# Varying a Minibinder Against a DUF3168 Domain-Containing Protein

The target, a DUF3168 domain-containing protein from Streptomycetaceae: MAVPSALPHIDAVTAALTAAQLTVYLGGAPQGVSPPYVVLYPSPGTPVRASLADDRVDWQGTVQLTCVGATAEQALNLNDRATVALDAPLTVAGRQGRRPDALDGQPVTRDDDVTPPLYYTAARWRLRSTPS

The starting minibinder, 94 residues long: SPAEEEYMRIRARLLREASEQAGKSPEEVVAFFRRKAEELVRRGSPANPFLFAALINYFQNHHAHGFSQEERDYLQEEFFALYARLTEALARQQ

Structure prediction before any mutation:
Amino acid sequence: MAVPSALPHIDAVTAALTAAQLTVYLGGAPQGVSPPYVVLYPSPGTPVRASLADDRVDWQGTVQLTCVGATAEQALNLNDRATVALDAPLTVAGRQGRRPDALDGQPVTRDDDVTPPLYYTAARWRLRSTPS
Amino acid sequence: SPAEEEYMRIRARLLREASEQAGKSPEEVVAFFRRKAEELVRRGSPANPFLFAALINYFQNHHAHGFSQEERDYLQEEFFALYARLTEALARQQ
């Protein structure tokens, strides 16, 4: 039994957001793109076994969604839309995905290092799947 | 599992093919993505919309830097339309 890969789980998050017509980037946005958009910052996942002899492997990981807007209201609205989009079990090839769990978030913040300024939120989500 | 391995093999191939579209016109890029959507419909796996979403976002993140904002907007509109058509087509096959 191979250790599960993280990327199919991140793809499932990407697809959920894409279905809601949100623009998504992985690991950073290209220079100069205009809001609104979501940037995903995943952590590497961790296989989870019930025992050393158990060859059924659960998987868990986290992803930060940074929702970027031209205004604070747009960033918050984007986060609300992303939250709705993630409110369903993930579809992961060959596995049973679970509904992502919201973990924590940060207040909306203005980025004054760009002109005009951008606004963003950051929220973390727990991702899980089990063998099918 | 075999399904996970097959997913990852197809994913790697599609991303490689998408990287080969770097430098082409927006219309040529859309034509490539349309062909991949049609291929994914023919394969019929319920995971295939997720491959297509990953492919779109990979291209926009890594291979679209030379496009103007107007060209990026055109690509985004076309990509969302193709994604919607793919998911509708696969839903009707189920």

The site centres on a target helix that presents L7, P8, D11, T14, A15, T18 and A19, mostly small or nonpolar side chains around one acidic residue. Beside it lie the target strand V24 to L26, with its adjoining loops, and a target loop bearing T91, A93 and G94. Binder helix 1 meets the L7 end of the target helix, helix 3 covers the middle, and helix 4 meets the A19 end.

All structures and outcomes here are computed: a model predicts each complex and scores its interface, and no experiment confirms the results. Each round applies one or more swaps to the parent sequence, the best design so far. Swaps are always in the binder, and target residues are labelled as such.

## Helix 3 and the edges of the site

Round 1 tests Q60→Y on helix 3, where the glutamine only grazes target Y25 and P30. The variant is inferior by the score, and the parent sequence stays. The new ring rests against target Y25, so an added aromatic contact is not enough by itself to improve a design.

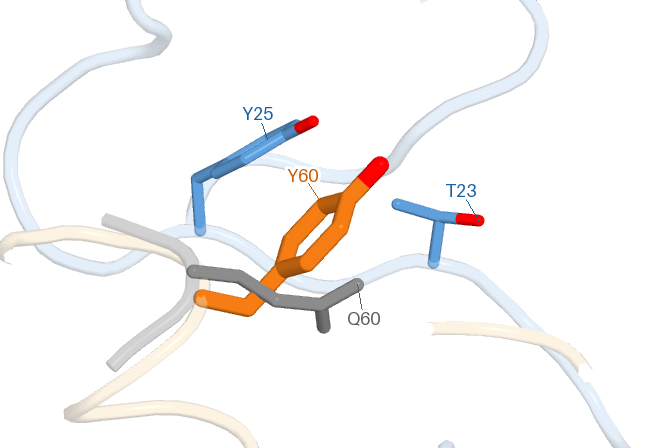
Q60→Y near target T23 and Y25, with the old side chain in gray, the new one in orange and target residues in blue. Each close-up shows one of several predicted models, with close polar atoms joined by dashes; some don't hold up in repeat predictions, and the text doesn't count them.

Round 2 combines E4→Y/A53→Q/Q69→A. E4 lies against target G94 and forms a salt bridge with target R95, A53 sits on target T14 and A15, and Q69 brushes target G32 to S34. Predicted affinity falls sharply, and the swaps are dropped. The model cannot place this binder reliably. Crowding by glutamine at position 53 is one possible cause, but the swaps cannot be judged separately.

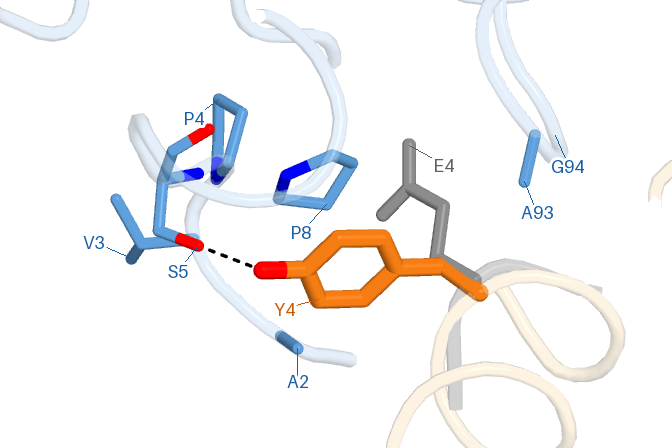
E4→Y beside target P4, S5, P8, A93 and G94.

Round 3 makes the single swap A54→L, at a helix 3 alanine that touches target D11. This variant is predicted to bind more tightly and becomes the parent sequence. Leucine reaches target T14 as well as D11. The binder also shifts: E4 trades its salt bridge to target R95 for hydrogen bonds to target S5, and M8 leaves target L7. The gain may come from the extra packing, the new placement or both.

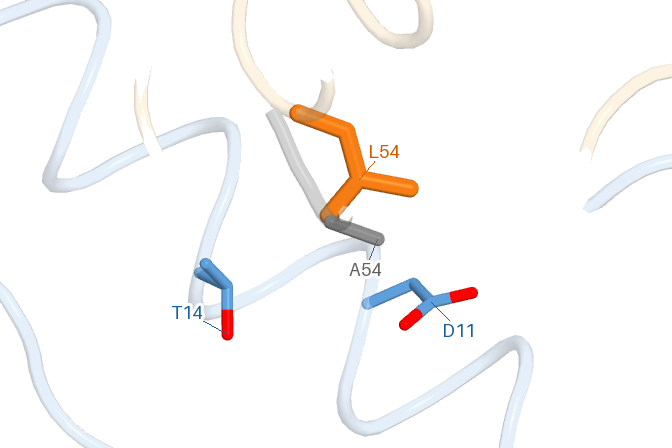
A54→L with target D11 and T14.

## Along the target helix toward A19

In round 4, Y83→F removes the hydroxyl from a helix 4 ring that rests on target A19. The result is far inferior by the score, so tyrosine stays. Phenylalanine touches target T18 and A19, and the binder moves, taking E4 from target S5 back to R95. The local contacts do not explain so large a loss.

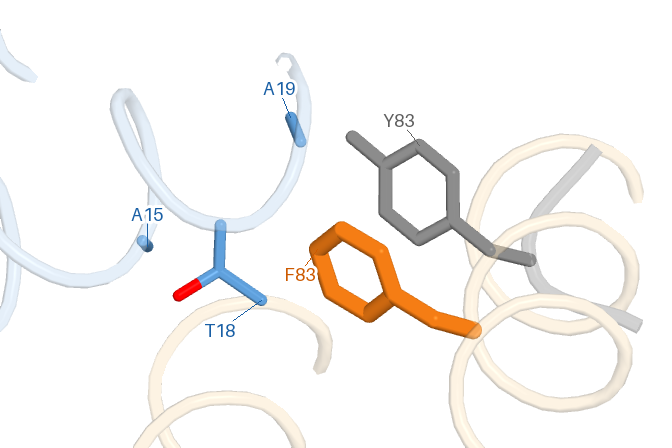
Y83→F with target A15, T18 and A19.

Round 5 introduces E4→S/A53→S/N57→S. In the parent sequence, E4 hydrogen-bonds to target S5 and touches P8, A53 meets target A15 and T18, and N57 lies on target T14 and T18 while bonding to the V24 backbone. Predicted affinity falls steeply, and none of the serines is kept. In a shifted pose, S4 bonds to the backbone of target A93 and S53 keeps the alanine's partners, but S57 scarcely reaches the target. Thinner packing may contribute, since binder I56 and F80 also lose target T18.

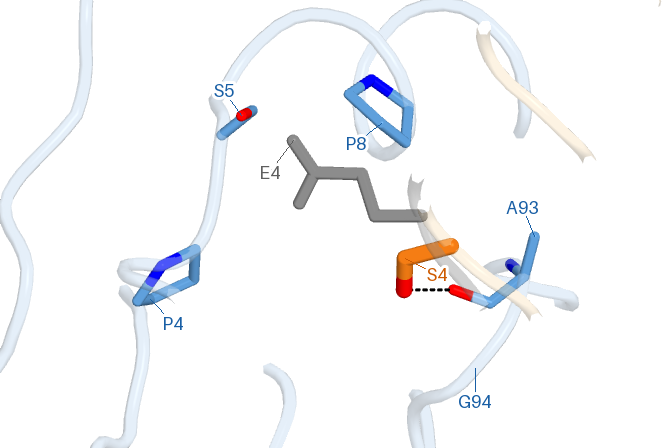
E4→S among target S5, P8, A93 and G94.

Round 6 tries Y83→W, enlarging the ring that sits on target A19. The variant is predicted to bind much more weakly and is set aside. Tryptophan finds no additional partner, while F50 loses target D11 and L54 loses target T14. Its bulk may disturb the seating of helix 3.

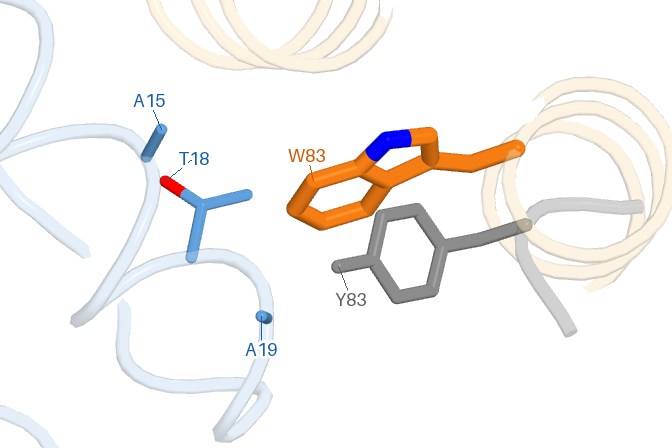
Y83→W beside target A15, T18 and A19.

## Around target D11 and T91

Round 7 brings together F50→N/L54→V/F80→Y. F50 covers target D11, A12, A15 and T91, L54 touches target D11 and T14, and F80 lies on target T18, A19 and Q21. Predicted affinity is about level, and the parent sequence stands. N50 and Y80 hydrogen-bond to the target backbone at T91 and L22, respectively, and E4 regains its salt bridge to target R95. These gains may offset the lost contacts, including that between position 54 and target T14.

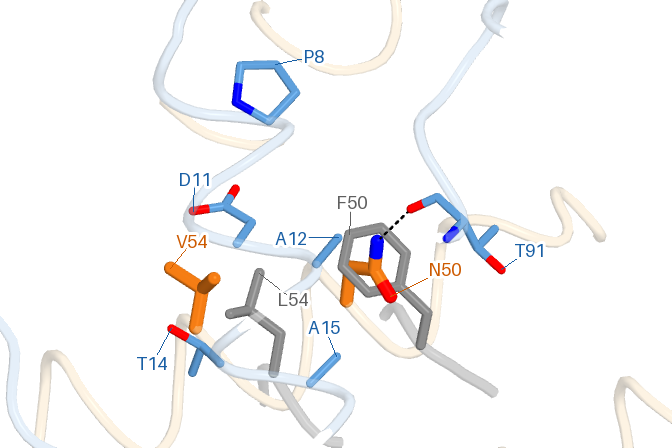
F50→N/L54→V with target D11, A12, T14, A15 and T91.

Round 8 applies R11→L/V29→I/F50→N. R11 touches target L7 and forms a salt bridge with target D11, V29 on helix 2 has no lasting target contact, and F50 spans the target helix and T91. The score hardly moves, so the swaps are not adopted. L11 only skims target D11, I29 stays out of the interface, and N50 again bonds to the target T91 backbone. Either the salt bridge matters little here or another swap makes up for it.

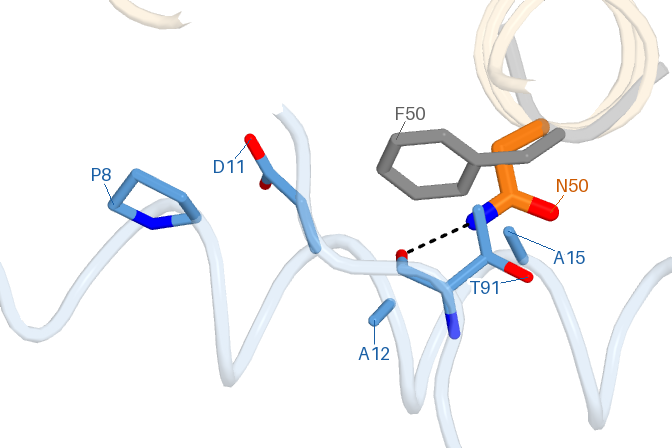
F50→N near target D11, A12, A15 and T91.

Round 9 tests F50→N/F80→G/Y83→F, changing the ring beside target T91 and both helix 4 rings that touch target A19. The variant is predicted to bind about as tightly as the parent sequence, which remains. Glycine makes no stable contact, but N50 forms its backbone bond, F83 covers target T18 and A19, and binder A47 reaches target A93. The large penalty of round 4 is absent, suggesting that the effect of F83 depends on the residues around it.

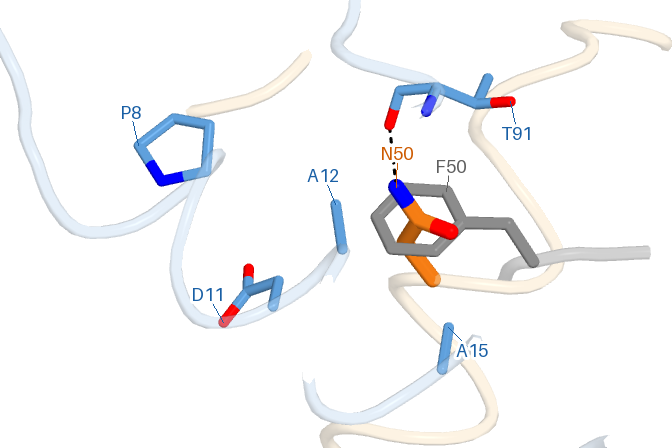
F50→N with target P8, D11, A12, A15 and T91.

Round 10 makes L54→R, placing a positive charge where leucine touches target D11 and T14. Predicted affinity falls a long way, and the swap is rejected. Arginine touches target D11 without forming a salt bridge, loses T14 and shifts the binder. A nearby acid does not guarantee an ion pair, and this long, charged side chain probably fits the space poorly.

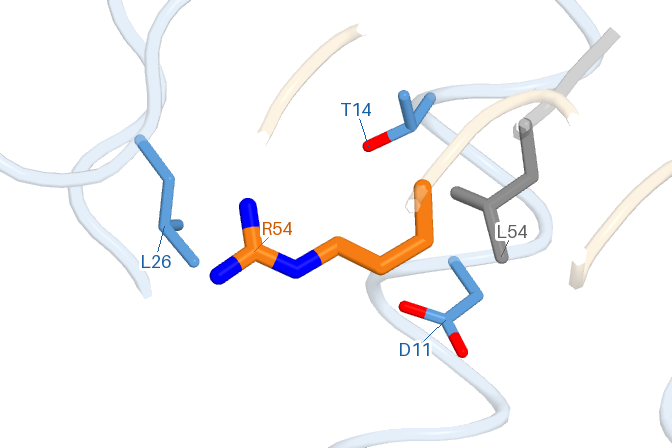
L54→R beside target D11, T14 and L26.

Round 11 combines F50→N/L54→A/Y83→F. F50 lies between the target helix and T91, L54 on target D11 and T14, and Y83 on target A19. The variant is superior by the score and takes over as the parent sequence. The binder settles into a new pose, with N50 bonded to the target T91 backbone while still touching target D11, A12 and A15. A54 touches target D11, F83 spreads across target A15, T18 and A19, and M8, A47 and A53 gain target P8, A93 and T14, respectively. Smaller side chains on helix 3 may permit a seating that suits F83, though the credit belongs to the combination.

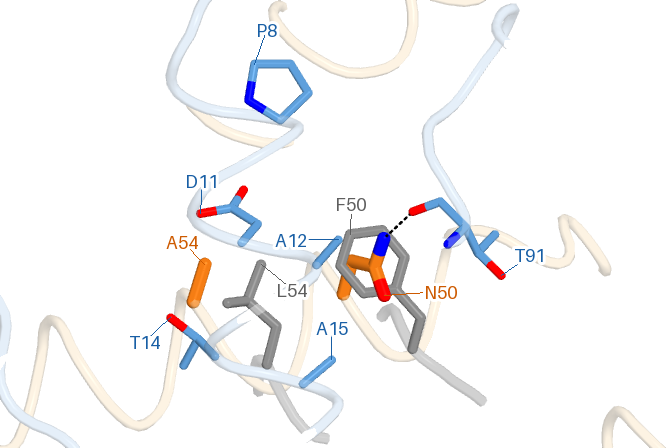
F50→N/L54→A among target D11, A12, T14, A15 and T91.

## The target strand and the flanking loops

Round 12 tries R72→Y on helix 4, where arginine makes only glancing contact with target Q31, G32 and V33. Predicted affinity is essentially unchanged, and arginine is retained. The tyrosine hydrogen-bonds to target Y25, but N57 stops packing against that residue and Q76 against target T23, so the changes may cancel.

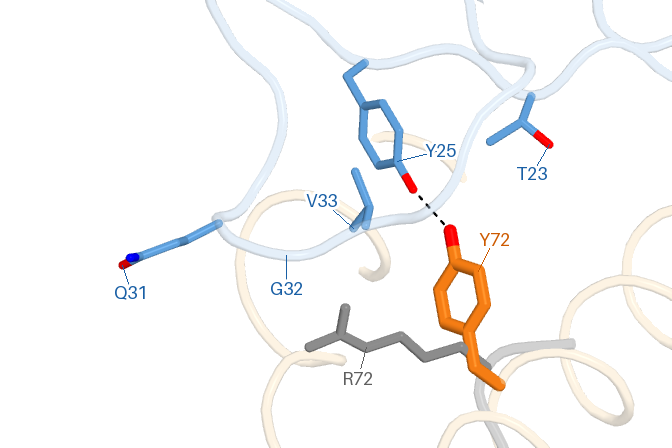
R72→Y near target T23, Y25 and Q31 to V33.

Round 13 introduces R11→L/N50→L/F80→Y. R11 pairs with target D11, N50 bonds to the target T91 backbone, and F80 rests on target T18, Q21 and L22. By the score this variant is far inferior, and it is discarded. The leucines still touch the target but can form neither the salt bridge nor the hydrogen bond, while Y80 adds a bond to the target L22 backbone. L11 and Y80 are each tolerated alongside N50 in earlier rounds, so suspicion falls on N50→L, although no variant isolates it.

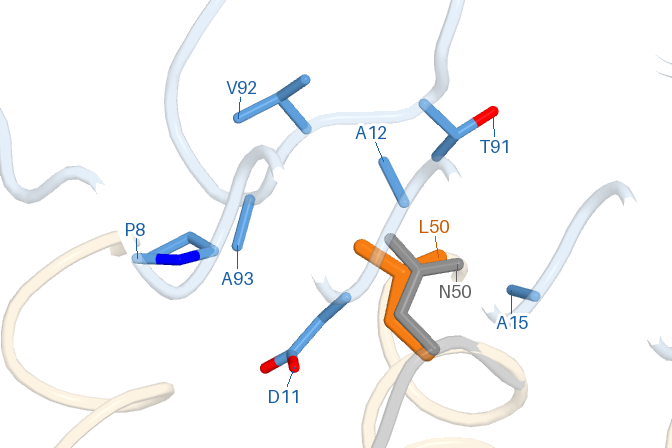
N50→L with target D11, A12, A15 and T91.

Round 14 applies A54→R/N57→L/N61→D along helix 3. A54 touches target D11, and both asparagines lean on target Y25 and hydrogen-bond to the target backbone, N57 at V24 and N61 at L26 and G28. The design is predicted to bind far more weakly, leaving the parent sequence in place. No dependable pose emerges, so the new contacts are unknown. Arginine is a plausible culprit given round 10, and aspartate also lacks asparagine's side-chain hydrogen-bond donor.

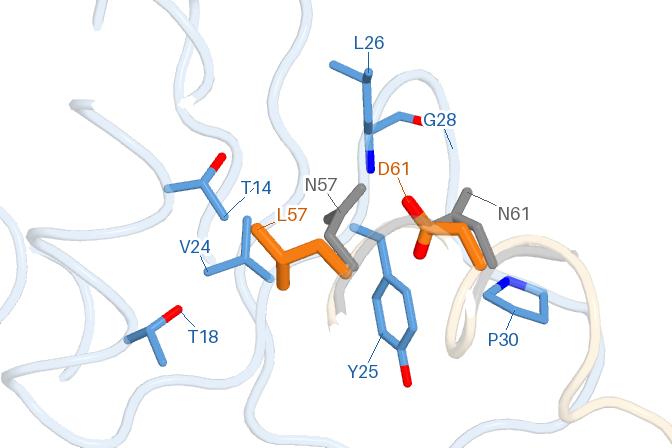
N57→L/N61→D laid onto the pose of the parent sequence, with target T14, V24, Y25, L26 and G28.

Round 15 makes A3→I near the start of helix 1, where alanine just reaches target A93 and G94. The two designs score about equally, and alanine stays. Isoleucine packs against both loop residues, but contact at this edge appears to add little.

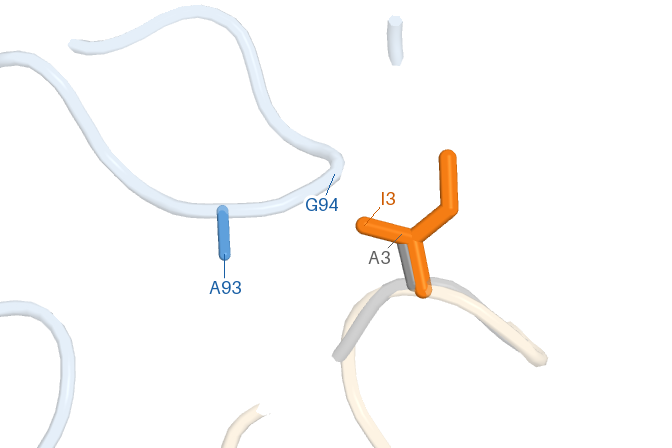
A3→I beside target A93 and G94.

Round 16 tests E5→V/Y7→V/N57→L. E5 has no consistent target partner, Y7 touches target P8 and A93 and hydrogen-bonds to target D11, and N57 bonds to the target V24 backbone. Predicted affinity holds roughly steady, and the parent sequence is kept. V5 remains out of contact and V7 retains only target A93, while L57 lies against target T14, V24, Y25 and L26. Broader nonpolar packing may compensate for the lost hydrogen bonds.

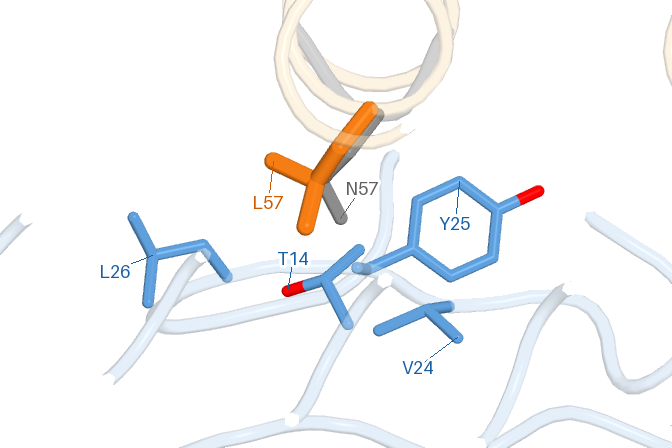
N57→L with target T14, V24, Y25 and L26.

## The interface as a whole

The best design comes from round 11. It differs from the start by F50→N/Y83→F and is predicted to bind far more tightly, with a confidently modelled interface.

Its sequence: SPAEEEYMRIRARLLREASEQAGKSPEEVVAFFRRKAEELVRRGSPANPNLFAALINYFQNHHAHGFSQEERDYLQEEFFALFARLTEALARQQ

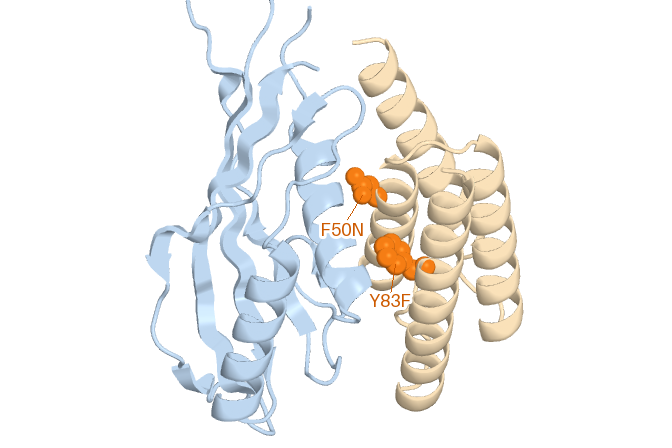
The final complex, with the target in pale blue, the binder in pale orange and side chains that differ from the start as orange spheres.

The predictions favor compact side chains where binder helix 3 meets the target helix: asparagine at 50 to bond to the target T91 backbone, and alanines at 53 and 54, although leucine at 54 helps in the starting background. N57 and N61 hydrogen-bond to the target backbone around Y25, with leucine tolerated at 57 in one combination.

On helix 4, F80 and F83 cover the surface around target T18, while Q69 and Q76 bond to target S34 and T23. F83 fares well only in combinations that include N50. On helix 1, Y7, M8 and R11 cover target L7 and P8 and give target D11 its polar partners, though Y7 and R11, like F80, can each be replaced in some combinations.

The predictions disfavor arginine at 54, tryptophan at 83 and tyrosine at 60. Less certainly, they weigh against leucine at 50, glutamine at 53 and serine at 57, each tried only with other swaps. Added contacts at the edges, from positions 3 and 72, bring no clear predicted gain.